Engineer: A lysine on one of the target's helices touches both chains of our starting antibody Fv. The target is a Zetaproteobacteria protein containing a calcium/calmodulin-dependent protein kinase II association domain.

Its sequence is: MRYILLLVALFFSACTDLDKSQIDELLDQRNASISQKNIETYTDLLSQSYLDNAGHEAIKSMQHIFATFEKIEMVSRDRRIQINGKNHAICEQTYVLKVFSDNEWRKMVKREQLKFERENGHWKISSGL

The starting Fv is: VH: EVKLQESGPSLVKPSQTLSLTCSVTGDLFFTGRWSWIRQFPGNRLEYMGFVNNGGSTYYNPSLKSRISITRDTSKNQYYLDLNSVTTEDTAVYYCANEFSDYWGQGTTVTVSS VL: DIELTQSPATLSVTPGNSVSISCRASQSLTEPFDFSGLFWYQQKSHESPRLLIKYVAFLESGIPSRFSGSGSGTDFTLSINSVETEDLAVYFCQQSKNDISTFGGGTKLEIK

Folding the sequences together gives this model.
């Protein structure tokens, strides 16, 4: 019976697709939290391991950036997500961050790599920030 | 527009407590930090500490046992208390909002017998 | 603590010429999205400091465009293109990466 192997392969593909969709949504939430200057939502997307190491300084920096610029827009493109087992993932993407200051928009564009780990059933950003 | 104004004594004796008030008028944007900064003779600036919107405080370690920064949101004021002053605390004292770049005019405090 | 070293301590310039002021940090000021927590202030005699530039390169509202900033990591520069007599002041850099910020020692710009 070869259909069991095919069904198992389809099941693993569906699980991987769900994980990619969840990470995709997490990264859209990150973009929105930055664009809306929502520090609480931004912080909630970070893993506890990250928060315990560098998180306090990163949160301080994001708060200061939010206060400094009148308007912020963040989007990303060319998102490539790789699931590495049940609890780890990597994303490479290009972010476009625009900040408004002194009646002028300035744009910053960069290719970033983010790593993710699953905590209590939820994907979180664990490095690359 | 936000405006900051320092008030308090211009002369304090050694070993006393220096107490200053910063009065804030205009629209208050609490995403910033409400700071005290002093400038010694010879232009050197020293960041003393801040109180944030949630009431948490952070102090320069060089002042840690002597400094207290507090806020009264009902009066739109925040305060500096510096205990056990010496002549080395003679400076111009500024209140400032670190994130919005508003500074008071500064108040000169001389510590002398 | 992050120490900031400014150079030169004093700078004398004829109006119309351009100058640059250096600020060097004892450790990297890099923050998320490649921001650097480095700020520039101007202080004229008997006045409080005035913010010129935020995050290395972002001019504060109302600051003349002859002022500009650049740099990354540990090395930063304030540039004044075509200095005017009103630019007579002491200039300070400030780092805001740590909870307790620090200032450079200042650079006195003299007009000759």
């Amino acid at each position: 019976m070869r259909y069991i192997l095919l069904l198992v392969a389809l099941f693993f593909s569906a699980c991987t697709d769900l994980d990619k969709s969840q990470i995709d949504e997490l990264l859209d939430q990150r973009n929105a939290s930055i664009s809306q200057k929502n520090i609480e939502t931004y912080t909630d997307l970070l893993s506890q391991s990250y928060l315990d190491n560098a998180g306090h300084e990163a949160i301080k920096s994001m708060q200061h950036i939010f206060a400094t610029f009148e308007k912020i827009e963040m989007v990303s493109r060319d998102r490539r997500i790789q699931i590495n087992g049940k609890n780890h993932a990597i994303c490479e993407q290009t972010y476009v961050l625009k900040v408004f200051s002194d009646n002028e928009w300035r744009k910053m564009v960069k290719r970033e790599q983010l790593k993710f780990e699953r905590e209590n059933g939820h994907w979180k950003i664990s490095s690359g920030l | 527009e936000v405006k900051l104004q320092e008030s308090g004594p211009s002369l304090v004796k050694p070993s006393q407590t220096l107490s200053l008030t910063c009065s804030v008028t205009g629209d208050l944007f609490f995403t910033g930090r409400w700071s005290w900064i002093r400038q010694f003779p010879g232009n050197r600036l020293e960041y003393m500490g801040f109180v944030n919107n949630g009431g948490s405080t952070y102090y320069n370690p060089s002042l840690k046992s002597r400094i207290s920064i507090t806020r009264d949101t009902s009066k739109n004021q925040y305060y500096l208390d510096l205990n056990s002053v010496t002549t080395e605390d003679t400076a111009v004292y500024y209140c400032a909002n670190e994130f919005s770049d508003y500074w008071g005019q500064g108040t000169t405090v001389t510590v002398s017998s | 603590d992050i120490e900031l070293t400014q150079s030169p301590a004093t700078l004398s310039v004829t109006p119309g010429n351009s100058v640059s002021i250096s600020c060097r940090a004892s450790q990297s000021l890099t923050e998320p999205f490649d921001f650097s927590g480095l700020f520039w202030y101007q202080q004229k005699s008997h006045e409080s400091p005035r913010l010129l530039i935020k995050y290395v390169a972002f001019l504060e509202s109302g600051i003349p465009s002859r002022f500009s900033g650049s740099g990354s990591g540990t090395d930063f520069t304030l540039s004044i293109n075509s200095v005017e007599t009103e630019d007579l002041a002491v200039y300070f850099c400030q780092q805001s990466k740590n909870d307790i910020s620090t200032f450079g020692g200042g650079t006195k710009l003299e007009i000759k």

Analyst: That lysine is Lys60. HC and LC mark the antibody's heavy and light chains, each numbered sequentially, and residues without a chain label belong to the target. All the structures and outcomes here are computed, and none is measured.

Engineer: With the starting design as the running best, what does histidine in place of LC Glu31, in CDR-L1, do?

Analyst: The mutant ranks far lower. The glutamate lies against the target's Ser61 and hydrogen-bonds to it, whereas with histidine no reliable complex emerges. A rigid ring may fit poorly against this helix.

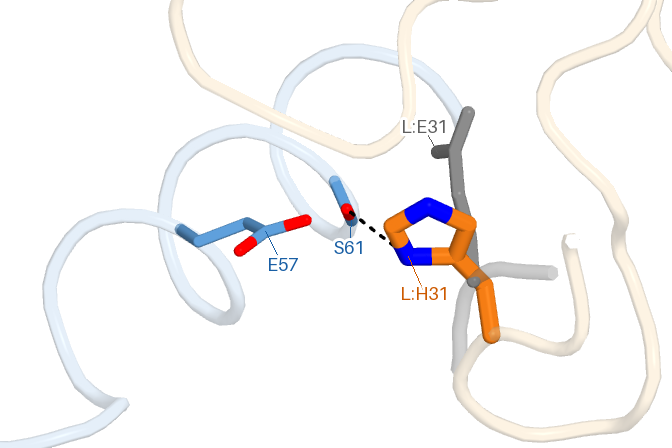
Histidine in place of LC Glu31 near the target's Glu57 and Ser61, with the old side chain gray, the new one orange and target residues blue. Dashes in these pictures mark polar contacts in a single prediction; a bond that most other predictions lack is treated as absent in the text.

Engineer: And serine in place of LC Phe33, in the same loop?

Analyst: It is a much poorer predicted binder. The phenylalanine sits in a largely hydrophobic pocket formed by Arg30, Ile34, Met62, Met74, Tyr95 and Leu97. The mutant's placement is uncertain, but a small polar serine would presumably leave that pocket unfilled.

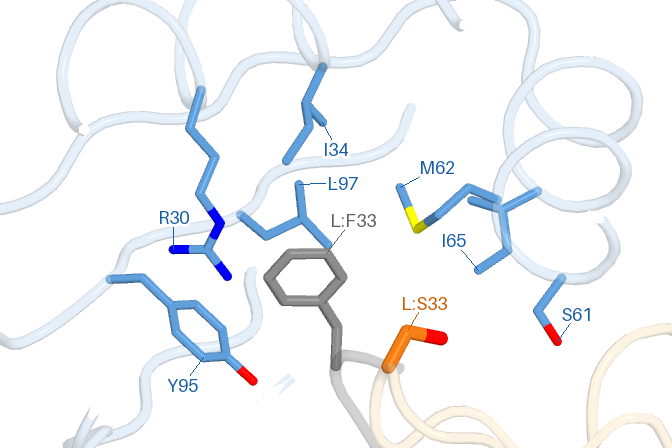
Serine in place of LC Phe33, laid onto the earlier pose, with target residues including Ile34, Met62, Tyr95 and Leu97.

Engineer: What about threonine in place of HC Phe99, in CDR-H3?

Analyst: That is expected to be a far weaker binder. The ring covers His64 and Ala67 on the helix that carries Lys60. Threonine is probably too short to do the same, though the mutant has no dependable pose to confirm it.

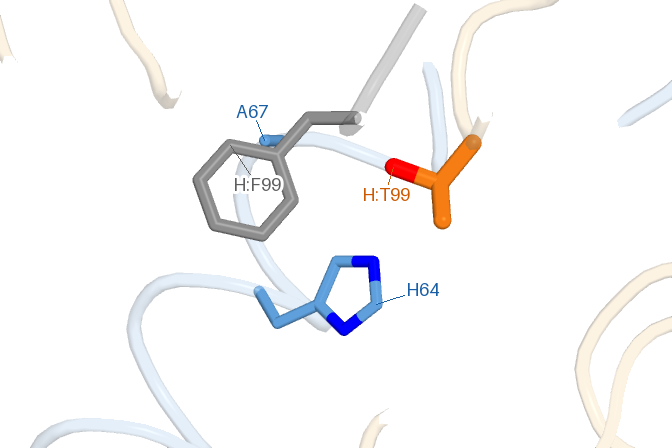
Threonine in place of HC Phe99, laid onto the earlier pose, beside the target's His64 and Ala67.

Engineer: How does isoleucine in place of LC Glu31 fare?

Analyst: It ranks about level, so the starting design stays. Isoleucine still rests on Ser61, without the hydrogen bond, which suggests that bond is dispensable. Elsewhere, LC Pro32 gains contact with Ala58, while Lys60 loses a backbone hydrogen bond with LC Ser96 and its contact with the like-charged HC Arg33. These shifts may cancel out.

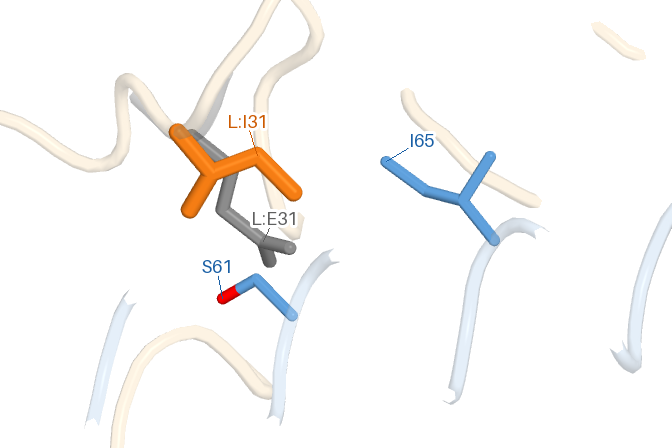
Isoleucine in place of LC Glu31, with the target's Ser61 and Ile65.

Engineer: What happens with tyrosine in place of LC Ser61, in CDR-L2?

Analyst: Predicted binding is essentially unchanged, and the substitution is not kept. This serine has no consistent contact with the target, and tyrosine only grazes Asp102 and Asn103. LC Pro32 again picks up Ala58, but the added bulk seems too peripheral to matter.

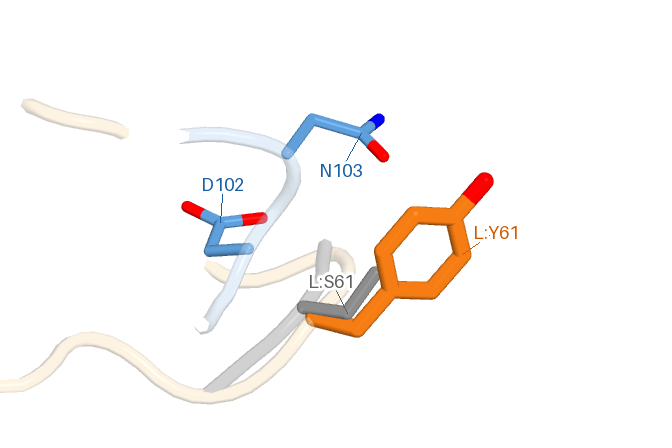
Tyrosine in place of LC Ser61, near the target's Asp102 and Asn103.

Engineer: Suppose CDR-L2 takes both leucine in place of LC Ala57 and serine in place of LC Phe58.

Analyst: The double mutant ranks much lower. In the running best, the alanine makes a backbone hydrogen bond with Arg106, and the phenylalanine lies against Phe69, Val99 and Arg106. The mutant cannot be placed with confidence. Leucine might crowd that bond, or serine might leave the patch bare, but their effects cannot be separated.

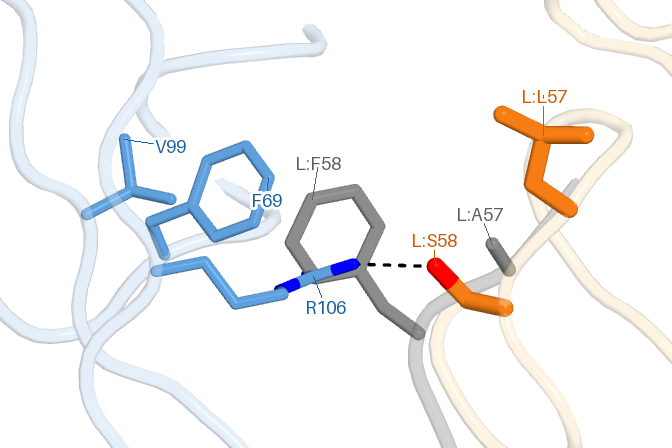
Leucine in place of LC Ala57 and serine in place of LC Phe58, with the target's Phe69, Val99 and Arg106.

Engineer: What of leucine in place of LC Phe39, in CDR-L1, together with threonine in place of LC Asp99, in CDR-L3?

Analyst: Together they give a far poorer predicted binder, with no trustworthy pose. The phenylalanine touches His64, while the aspartate only brushes Lys60. Losing either a ring against the histidine or a negative charge near the lysine could hurt, and neither can be singled out.

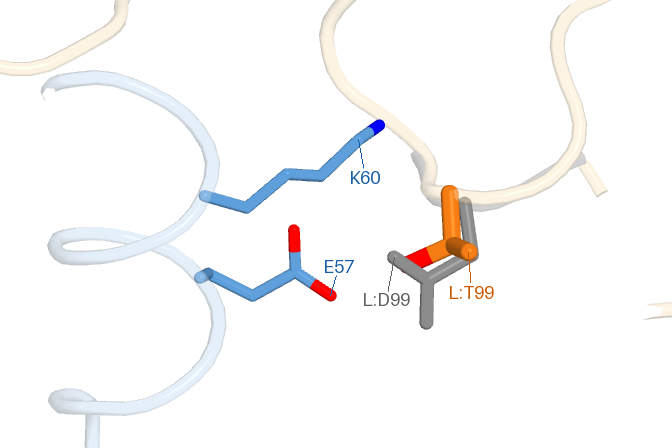
Threonine in place of LC Asp99, laid onto the earlier pose, near the target's Glu57 and Lys60.

Engineer: How about asparagine in place of LC Phe35, in CDR-L1?

Analyst: A much weaker binder is expected. The ring nestles among Ile65, Phe69, Leu97 and Met108, all nonpolar. The mutant's binding mode is unresolved, but a small amide would cover less of this surface and find few hydrogen-bonding partners there.

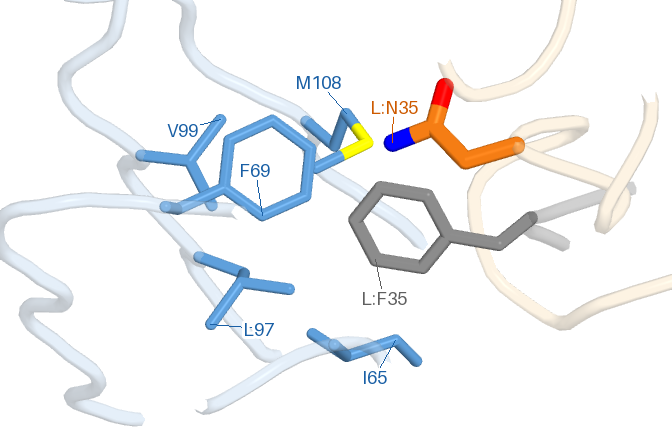
Asparagine in place of LC Phe35, laid onto the earlier pose, among the target's Ile65, Phe69, Leu97, Val99 and Met108.

Engineer: And arginine in place of LC Tyr55, in CDR-L2?

Analyst: This one falls far down the ranking. Tyrosine hydrogen-bonds to His64 and lies across His64, Ile65, Thr68 and Phe69. Arginine yields no convincing complex, perhaps because a flexible, charged chain is a poor substitute for a flat ring on this partly hydrophobic surface.

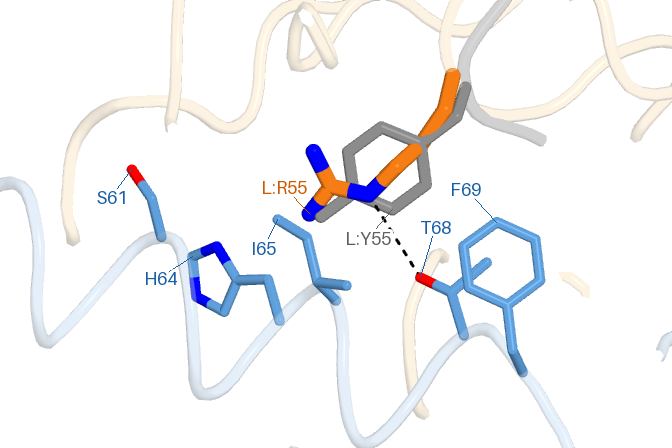
Arginine in place of LC Tyr55, with the target's Ser61, His64, Ile65, Thr68 and Phe69.

Engineer: What does leucine in place of LC Phe35 give?

Analyst: It gives a much poorer predicted binder, again without a settled pose. Leucine is nonpolar like the Ile65, Phe69, Leu97 and Met108 that surround the original ring, yet it ranks far down, as asparagine does. I infer that this spot needs the size or flat shape of phenylalanine as well as its hydrophobicity.

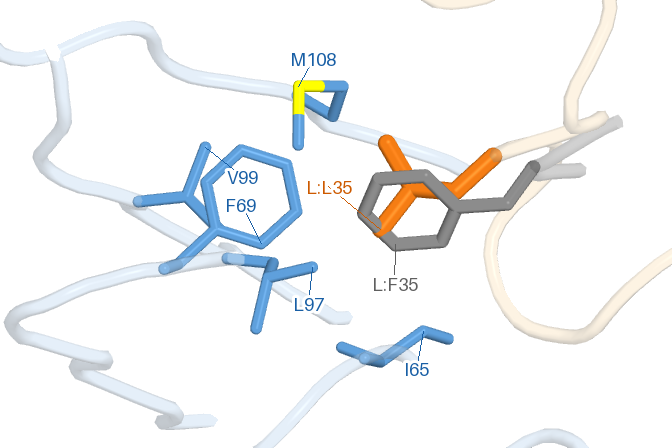
Leucine in place of LC Phe35, with the target's Ile65, Phe69, Leu97, Val99 and Met108.

Engineer: How does glutamate in place of LC Phe58 compare?

Analyst: It ranks far lower, leaving the starting design as the running best. An acid could in principle pair with Arg106, but no credible pose appears. The ring's nonpolar contact with Phe69 and Val99 probably matters more. That also fits the earlier serine here, although it came with a second substitution.

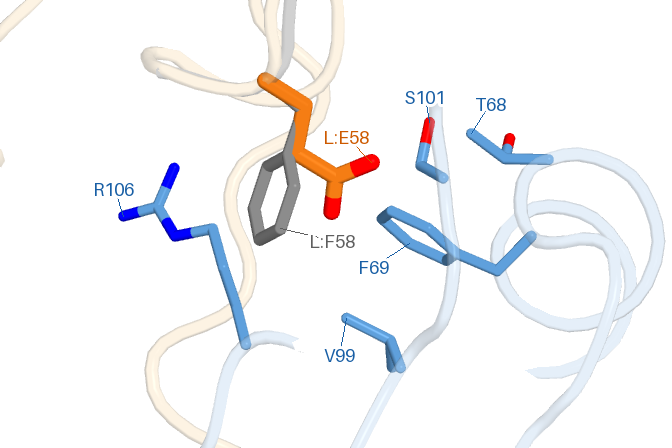
Glutamate in place of LC Phe58, laid onto the earlier pose, with target residues including Phe69, Val99 and Arg106.

Engineer: What about tyrosine in place of HC Arg33, in CDR-H1, along with glutamate in place of LC Asp99?

Analyst: This mutant is a better predicted binder and becomes the running best. Arginine puts a positive charge beside Lys60, whereas tyrosine keeps the contact without that charge and hydrogen-bonds to Gln63. The glutamate goes beyond the aspartate's glancing touch to make a backbone hydrogen bond with Lys60, although it sits near the like-charged Glu57.

Elsewhere, HC Glu98 gains a salt bridge with Lys60 and HC Phe99 reaches Gln63, while LC Tyr55 loses its hydrogen bond to His64. Friendlier surroundings for the lysine plausibly explain the gain, but the credit belongs to the pair.

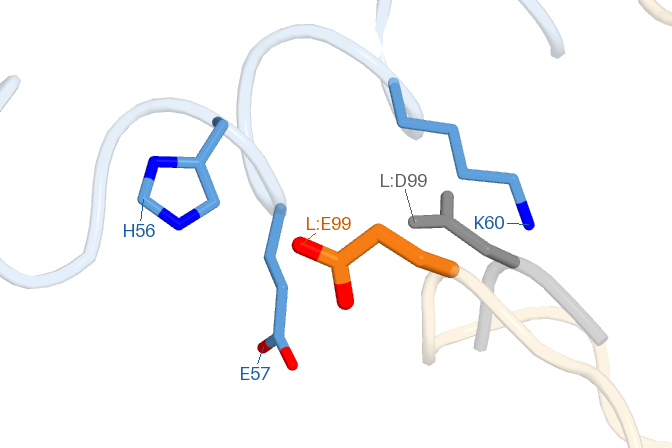
Glutamate in place of LC Asp99, with the target's His56, Glu57 and Lys60.

Engineer: On that background, what does leucine in place of LC Phe33 do?

Analyst: The mutant is expected to be a stronger binder, so the leucine is carried forward. It retains Ile34, Met62, Met74 and Leu97, gives up Arg30, and trades side-by-side contact with Tyr95 for a backbone hydrogen bond. Given the result with serine, the pocket seems to need a sizeable hydrophobic group, and leucine may let the loop settle more comfortably than a ring does.

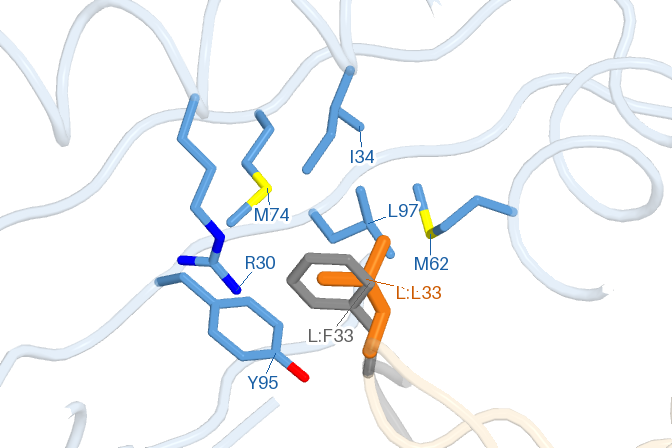
Leucine in place of LC Phe33, with the target's Arg30, Ile34, Met62, Met74, Tyr95 and Leu97.

Engineer: And if we add valine in place of LC Glu31?

Analyst: It ranks higher and becomes the running best. Valine stays against Ser61 without the glutamate's hydrogen bond. Hydrogen bonds from LC Tyr55 to the Ile65 backbone and from LC Ser96 to His64 also disappear, so the contacts don't explain the gain. A compact side chain may suit this spot, which fits histidine's drop and isoleucine's tie, though both arise on the starting background.

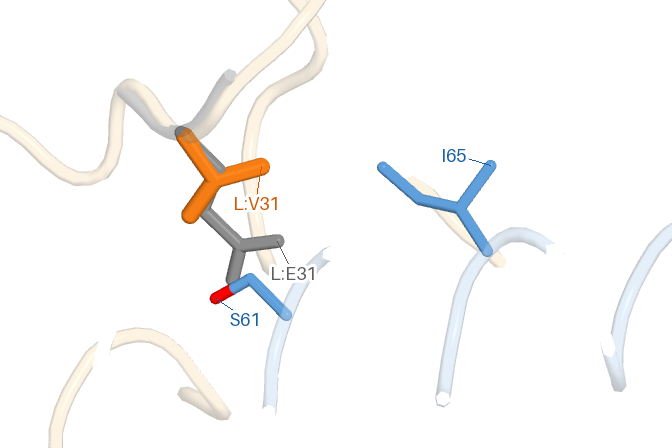
Valine in place of LC Glu31, with the target's Ser61 and Ile65.

Engineer: Which design is best overall?

Analyst: The one combining HC Tyr33, LC Val31, LC Leu33 and LC Glu99. It is a far better predicted binder than the start, and its interface is modelled with confidence.

Its sequence is: VH: EVKLQESGPSLVKPSQTLSLTCSVTGDLFFTGYWSWIRQFPGNRLEYMGFVNNGGSTYYNPSLKSRISITRDTSKNQYYLDLNSVTTEDTAVYYCANEFSDYWGQGTTVTVSS VL: DIELTQSPATLSVTPGNSVSISCRASQSLTVPLDFSGLFWYQQKSHESPRLLIKYVAFLESGIPSRFSGSGSGTDFTLSINSVETEDLAVYFCQQSKNEISTFGGGTKLEIK

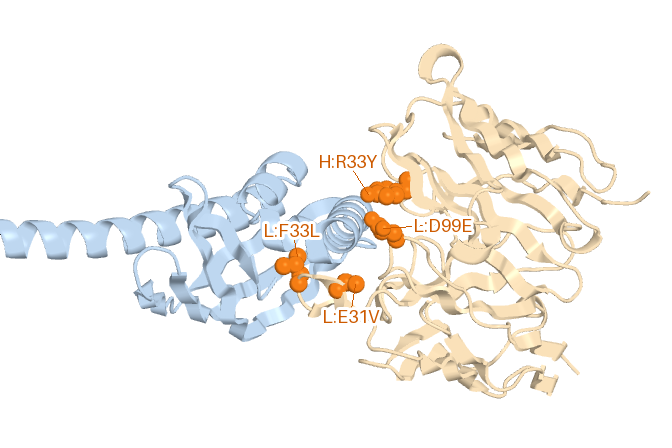
The whole final complex, with the target pale blue, the binder pale orange and the side chains that differ from the start as orange spheres.

Engineer: So what does this target want from a binder?

Analyst: The predictions favor a hydrophobic core, with leucine at LC position 33 against Ile34, Met62, Met74 and Leu97. They favor aromatic rings at LC Phe35 against Ile65, Phe69, Leu97 and Met108, at LC Phe58 against Phe69, Val99 and Arg106, and at LC Tyr55 and HC Phe99 around His64. LC Phe39 may matter too, though it changes only as part of a pair.

Around that core, they favor a small valine against Ser61, and HC Tyr33 together with LC Glu99 beside Lys60. LC Asp34 keeps a salt bridge with Lys110, but its value is untested. They argue against small polar or charged replacements for the core rings, leucine at LC position 35, histidine at LC position 31 and, more tentatively, a positive charge next to Lys60.